# Side-chain replacements in a minibinder against an antibiotic biosynthesis monooxygenase

The target, an antibiotic biosynthesis monooxygenase from a Caldilineaceae bacterium: MTHARFVYVHLQPDKIDNAIALFRHTILPATQEQTGFQGARLLVDRTSAQGVIVTLWESEAAMHATEASGYLGEQLAKLGELFSAPPTRAAYELAISV

The starting minibinder, 82 residues long: HRRRLREEKRERMMREWRRFFRETFDDFEDYLEREIRREFKRGGPHGHLEKKEKLKEEEKEEFKENFERYEEIIERFLDLAA

Predicted complex (target, then binder):
Amino acid sequence: MTHARFVYVHLQPDKIDNAIALFRHTILPATQEQTGFQGARLLVDRTSAQGVIVTLWESEAAMHATEASGYLGEQLAKLGELFSAPPTRAAYELAISV
Amino acid sequence: HRRRLREEKRERMMREWRRFFRETFDDFEDYLEREIRREFKRGGPHGHLEKKEKLKEEEKEEFKENFERYEEIIERFLDLAA
Repeated sequence: MTHARFVYVHLQPDKIDNAIALFRHTILPATQEQTGFQGARLLVDRTSAQGVIVTLWESEAAMHATEASGYLGEQLAKLGELFSAPPTRAAYELAISV
Repeated sequence: HRRRLREEKRERMMREWRRFFRETFDDFEDYLEREIRREFKRGGPHGHLEKKEKLKEEEKEEFKENFERYEEIIERFLDLAA
């Protein structure tokens, strides 16, 4: 069953576009090579400088493999200097998609 | 006292990063426990179950080592940025 990981990020206001560019040009290409990757979204609220990184995985096992291998931490370390505070996270089964 | 306030902010940031990694590890550990229980209900050979439990413990340790490494990298970055 497809699973989604939500990472709630807090960006420095003057770094929002830098974060989008880093996500588009560096993080997404690397993430697309991870086994079981099915898609991603980066959501931003420019007023609050809050964002949400959503990644979709073909299974719960595929999602957790990115955690166990150290891949998730590696990608978050690349974004770390753009954060105003550490992120929070949650994970869900994808019950309905259109 | 500017130094003290900066050190307090840095410590708070590191505490929150440790919380993020701890929560990630806890969810992973819960997943591994569910997988072990599922294989036990399938009635596999008891010797194989013990080996799988040992392999799961090795996966937990590798996970913790990977996250500790990234915690250290983030800590060093916060030190350089200050």

The site on the target comprised a helical stretch from Glu60 to Glu81, a loop from Phe83 to Pro87, and nearby strand residues including Thr88 and Arg89. The binder's first helix ran from that loop across Arg89 to Glu60, while its second lay along target residues Glu67 to Glu81.

All structures and effects on binding described here were computed, and none was measured. Each step was made on, and compared with, the best design so far, called the template.

## Step 1: Y31I

Y31I was predicted to destabilize the complex severely. Tyr31, on the binder's first helix, had rested against the target's Glu60, Ala61 and His64, and with isoleucine the binder could not be placed reliably. A short, branched side chain probably could not cover the surface that the ring had. The starting design remained the template.

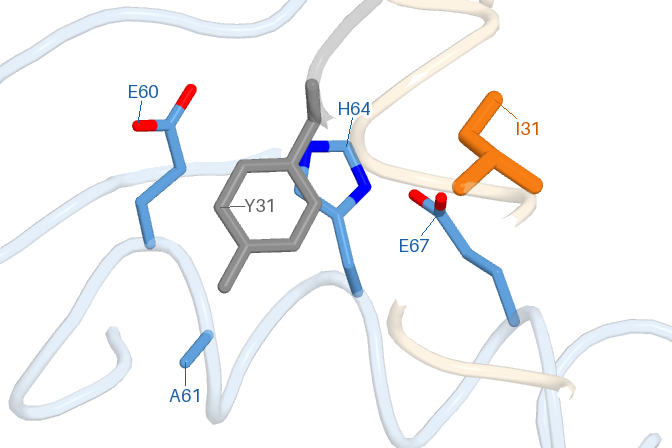
Y31I, overlaid on the earlier pose near target Glu60, Ala61 and His64, with the old side chain gray, the new one orange and target residues blue. Here and below, any dashes link polar atoms that lie close in one sampled model; only those that persist from model to model count as bonds in the text.

## Step 2: M13E, E16Q, F20W

With M13E, E16Q and F20W, predicted binding was weaker. On the first helix, Met13 had touched the target's Ala85 and Pro86, Glu16 had touched Pro86, and Phe20 had nestled among Leu76, Pro87, Thr88 and Arg89. The variant's binding mode was uncertain. A charge against the nonpolar loop or an oversized ring could each have been responsible. All were dropped.

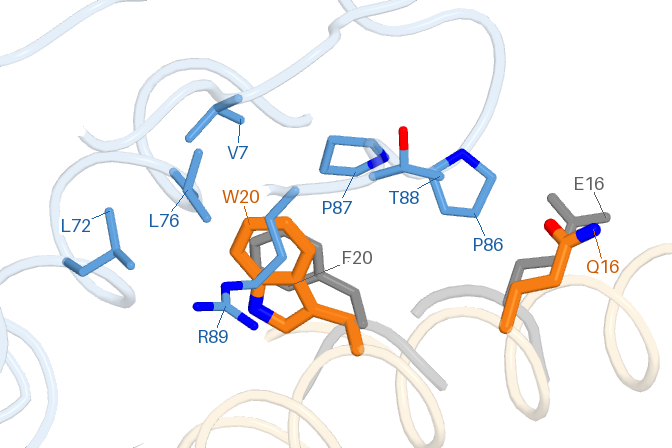
F20W and E16Q near target Leu76, Pro86, Pro87 and Arg89.

## Step 3: E16I, F28N, F77K

Together, E16I, F28N and F77K were predicted to diminish binding. Ile16 still met the target's Pro86. On the second helix, Lys77 kept phenylalanine's contact with target Glu81, formed a salt bridge to it and reached Ala77. Asn28 hydrogen-bonded to target His64 and Glu67 but lost the contact Phe28 had made with Ala68. The new polar bonds may not have repaid the lost nonpolar packing, and the template stayed.

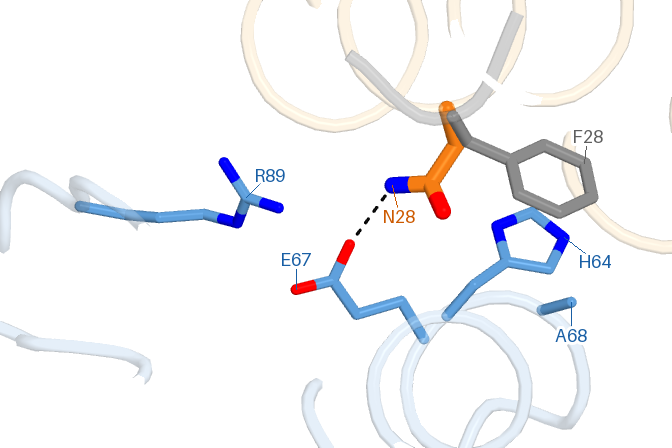
F28N beside target His64, Glu67 and Ala68.

## Step 4: F63I, Y70H, F77Y

Predicted binding was reduced by F63I, Y70H and F77Y, all on the second helix. Phe63 had covered the target's Glu67 and Ala68, and Phe77 its Glu81. Tyr70 had lain over target Gly70, Gly73 and Glu74, hydrogen-bonding to the Gly70 backbone. No dependable pose emerged to show which contacts suffered, and the set was discarded.

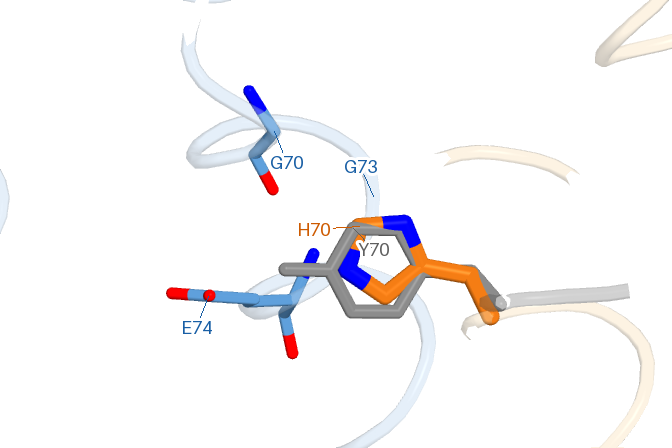
Y70H by target Gly70, Gly73 and Glu74.

## Step 5: E16K, F28K

The pair E16K and F28K was predicted to weaken binding sharply and was not kept. Lysines took the place of Glu16, by the target's Pro86, and Phe28, on its His64 and Ala68. The model could not settle on a placement. A flexible, charged side chain was plausibly a poor substitute for the Phe28 ring, although neither replacement was tested alone.

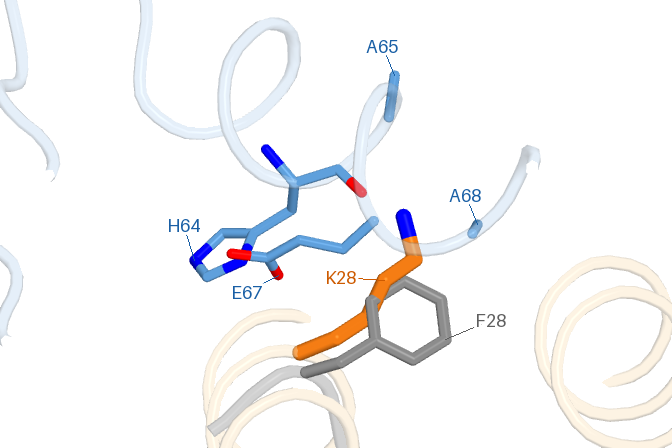
F28K near target His64, Glu67 and Ala68.

## Step 6: F40K, F77K

F40K with F77K was predicted to stabilize the complex greatly, and this variant became the template. Position 40, on the first helix, had no lasting target contact before or after. Lys77 stayed against the target's Glu81 and added a hydrogen bond to the backbone of its Ala77, while binder Tyr70 lost its bond to target Gly70.

Lysine's hydrocarbon stem and charged tip may suit this acidic edge better than a ring. Still, F77K had also been in the unsuccessful step 3, and removing Phe40 could have helped indirectly, so the credit belonged to the pair.

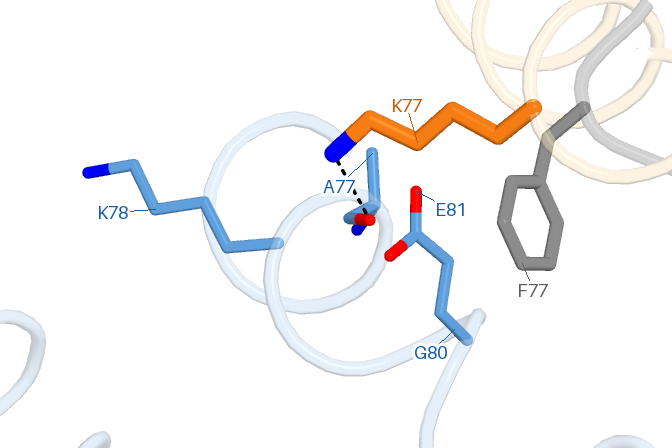
F77K next to target Ala77 and Glu81.

## Step 7: F28H

Predicted binding fell steeply with F28H alone, which was rejected. His28 still touched the target's His64 but no longer Ala68. Elsewhere, binder Asp27 stopped packing against target Arg89 and binder Lys77 lost its hold on Ala77 and Glu81, though Tyr70 regained its backbone bond. Together with the asparagine and lysine variants, this suggested that position 28 needed a nonpolar face to cover Ala68.

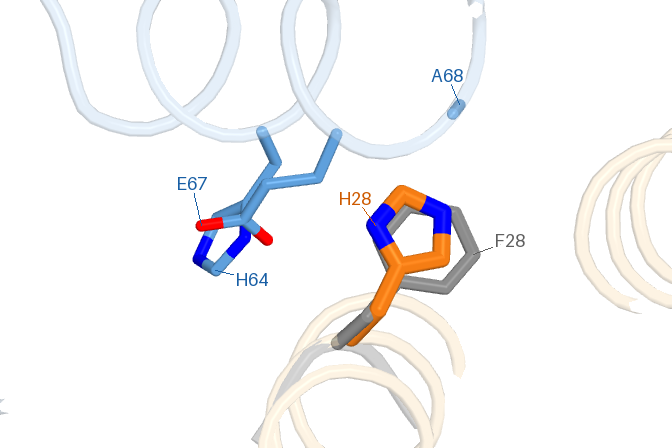
F28H with target His64, Glu67 and Ala68.

## Step 8: F20Y, E62V, F67M

Combining F20Y, E62V and F67M left predicted binding weaker. Tyr20 kept the target neighbors of Phe20, and Val62, like the glutamate before it, only grazed the target. Met67 gave up Phe67's contact with target Gly73, which binder Phe21 now touched, and Tyr70 again bonded to target Gly70. These shifts did not clearly explain the loss, though a hydroxyl in the largely nonpolar pocket around position 20 may have been costly. The template stood.

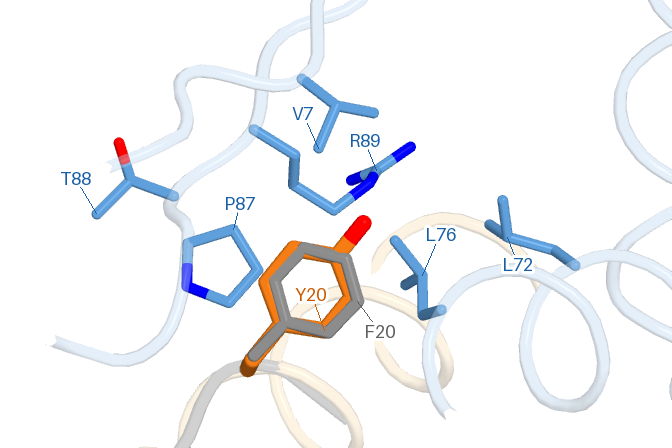
F20Y among target Val7, Leu72, Leu76 and Pro87.

## Step 9: R38K

R38K left predicted binding essentially unchanged. Arg38, on the first helix, had only brushed the target's Glu60, and lysine kept the charge without any persistent contact. So marginal an interaction apparently mattered little, and the replacement was not adopted here.

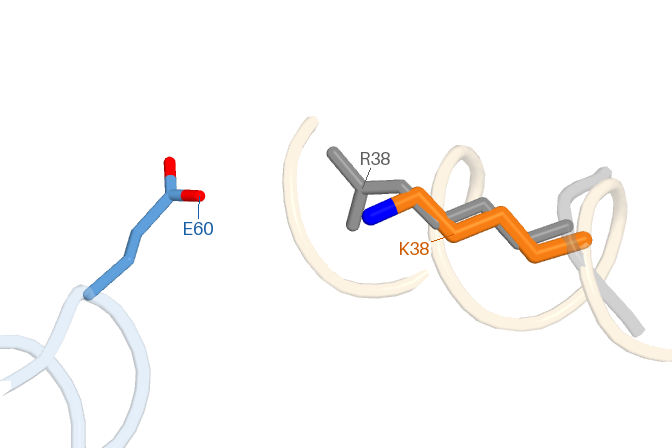
R38K near target Glu60.

## Step 10: E16V, F20I, F63Y

E16V, F20I and F63Y were predicted to destabilize the complex heavily and were abandoned. They altered the residues lying on the target's Pro86, its Leu76 and Pro87 pocket, and its Glu67 and Ala68, respectively. No trustworthy pose was found. Isoleucine may have underfilled the pocket, but the other replacements could also have contributed.

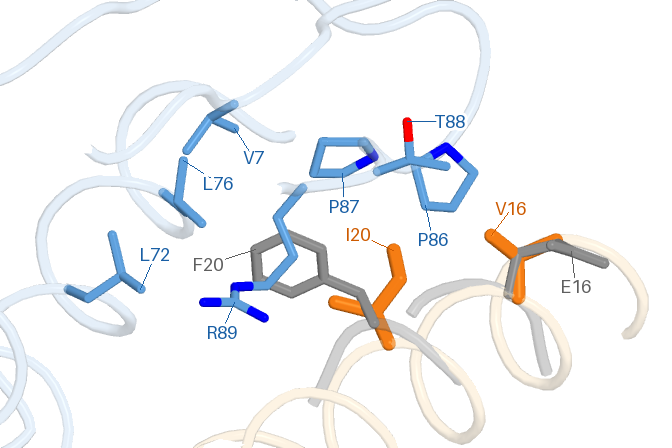
F20I and E16V, overlaid on the earlier pose, near target Leu76, Pro86 and Pro87.

## Step 11: R38K, F67T, Y70Q

Predicted binding was improved by R38K, F67T and Y70Q, which all entered the template. Lys38 again made no steady contact. Thr67 let go of the target's Gly73, and binder Phe21 took up that contact. Gln70 no longer covered target Gly70, but stayed on Gly73 and Glu74 and hydrogen-bonded to the Glu74 backbone.

Glycines leave a helix's backbone accessible, which may suit a slim polar side chain. Since R38K alone had been neutral, the gain probably came from F67T, Y70Q or both.

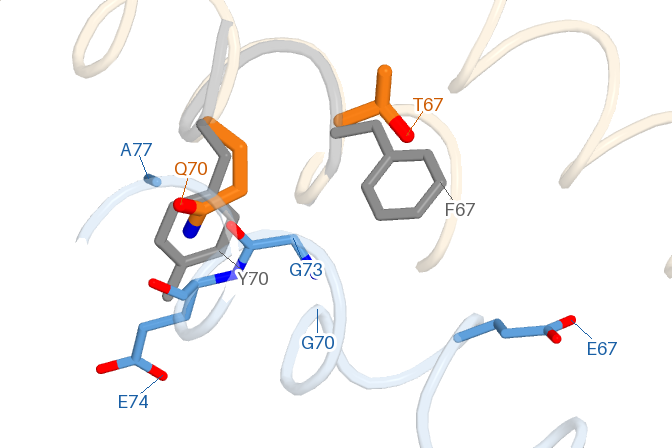
Y70Q and F67T facing target Gly70, Gly73 and Glu74.

## Step 12: R37E, F63M

R37E and F63M made no appreciable difference to predicted binding and were not retained. The charge reversal at position 37 lay away from any stable target contact. Met63 covered the target's Glu67 and Ala68 as phenylalanine had, suggesting that a long nonpolar chain could stand in for the ring.

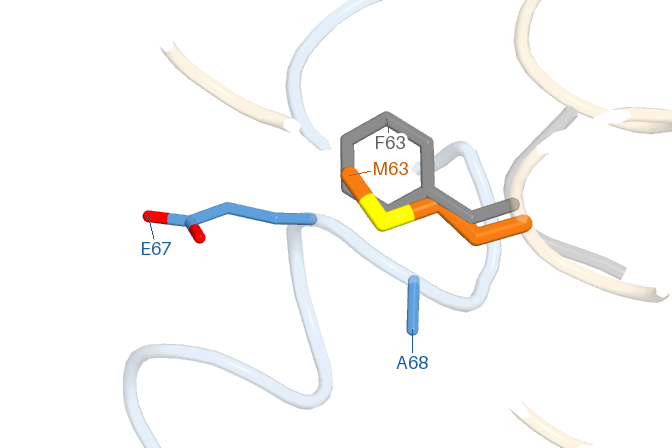
F63M against target Glu67 and Ala68.

## Step 13: R34K, F63L

With R34K and F63L, predicted binding was far weaker, so the template was kept. Lys34 preserved arginine's salt bridge to the target's Glu60, but binder Glu35 now sat close to that same negative charge. Leu63 held target Ala68 and lost Glu67, and binder Asp27 no longer packed on target Arg89. Charge repulsion and leucine's shorter reach were both plausible causes.

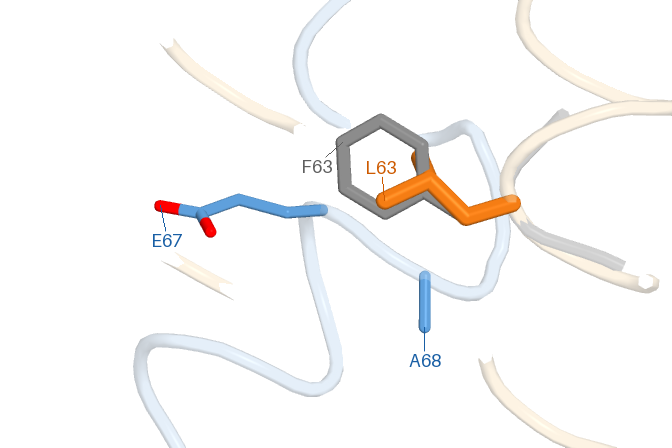
F63L near target Glu67 and Ala68.

## Step 14: E16G

E16G was predicted to boost binding and was carried forward. Glu16 had leaned on the target's Pro86, whereas glycine hardly reached it, and binder Trp17 also lost contact with that proline. The contacts did not explain the gain, especially as glycine usually weakens a helix. Removing a charge beside the nonpolar loop may have helped, but the earlier replacements here had all come in combinations and could not test that idea.

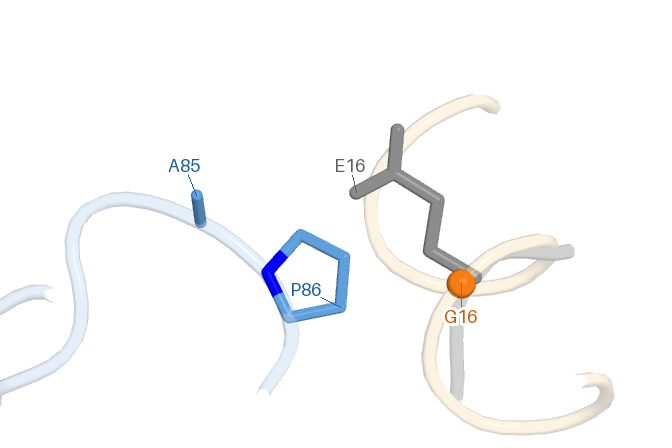
E16G beside target Ala85 and Pro86.

## Step 15: K9F

Predicted binding stayed about level with K9F. Lys9, early in the first helix, had made no consistent contact, while phenylalanine reached the target's Ser84. A small polar loop residue probably offered the ring little to bury, and the template kept its lysine.

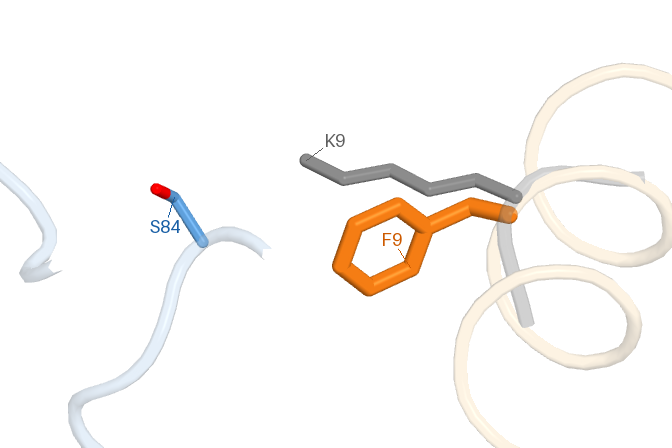
K9F near target Ser84.

## Step 16: I73V

I73V was predicted to neither boost nor diminish binding noticeably. Ile73, on the second helix, had just skimmed the target's Ala77, and the shorter valine fell out of reach. That contact seemed dispensable, and the template was unaltered.

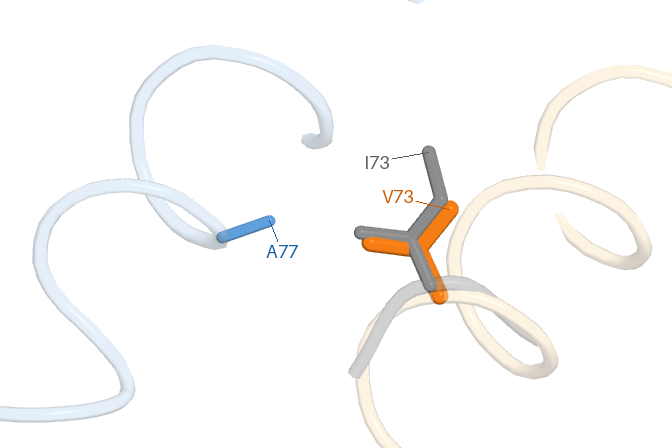
I73V by target Ala77.

## Step 17: R34Y

R34Y was predicted to destabilize the complex and was set aside. Arg34 had formed a salt bridge with the target's Glu60, while the neutral tyrosine found no steady partner. This single replacement pointed to the value of a positive charge at that end of the site.

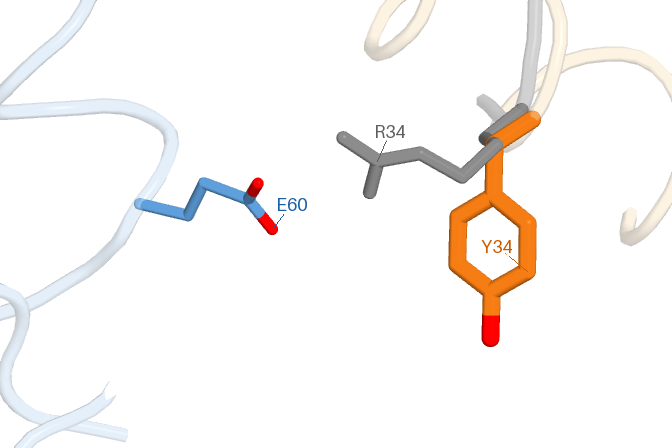
R34Y near target Glu60.

## Step 18: F63M, E71M

For F63M with E71M, predicted binding was much the same, and neither was adopted. Met63 once more preserved the contacts with the target's Glu67 and Ala68. Position 71, on the second helix, did not engage the target as either glutamate or methionine.

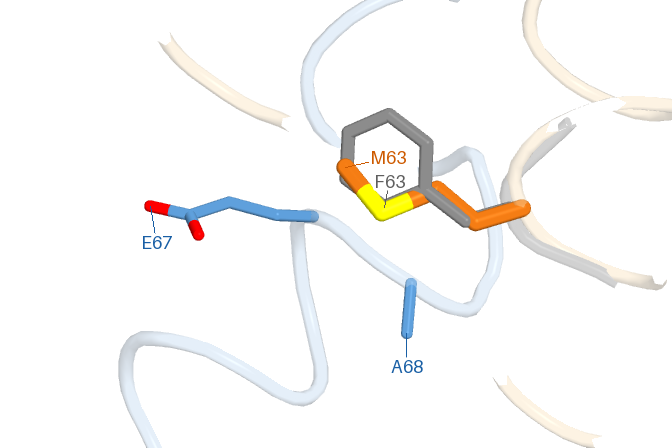
F63M alongside target Glu67 and Ala68.

## The final design and what the target wants

The best design was the template from step 14, carrying E16G, R38K, F40K, F67T, Y70Q and F77K. Its interface was modelled with confidence, and its predicted binding was far stronger than at the start.

Final sequence: HRRRLREEKRERMMRGWRRFFRETFDDFEDYLEREIRKEKKRGGPHGHLEKKEKLKEEEKEEFKENTERQEEIIERKLDLAA

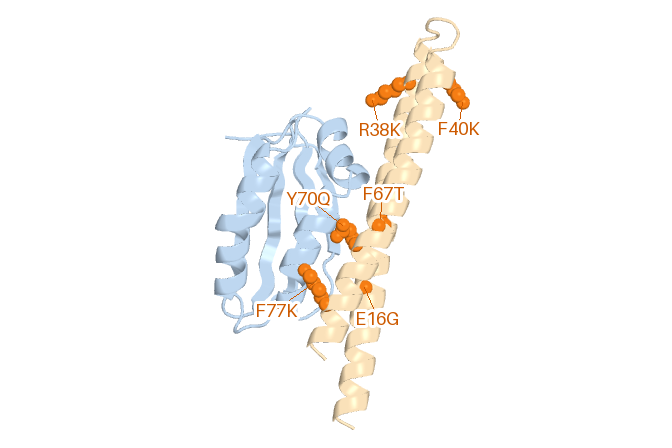
The final complex, with the target pale blue, the binder pale orange and the side chains that differ from the start as orange spheres.

The predictions favored large, mostly aromatic side chains along the binder's first helix. Phe28 on target His64 and Ala68, and Tyr31 on Glu60, Ala61 and His64, had the clearest support. Phe20 filled the pocket lined by target Val7, Leu72, Leu76 and Pro87, and every variant replacing it fared worse, though always with other replacements present. Met13 and Trp17 covered the target's loop, where glycine was preferred to glutamate at binder position 16.

Polar contacts flanked this core. Arg34 paired with target Glu60, while Thr24 and Asp27, never varied, held target Arg89. On the second helix, position 63 accepted phenylalanine or methionine over target Glu67 and Ala68. Beyond it, the favored designs used polar side chains able to reach the target's backbone, namely Asn66, Gln70 and Lys77, although their individual contributions were not isolated.

The predictions argued against a polar residue at binder position 28, a small branched one at 31 and loss of the positive charge at 34, and more tentatively against leucine at 63. Adding or trimming marginal contacts, as at positions 9, 38 and 73, made little predicted difference.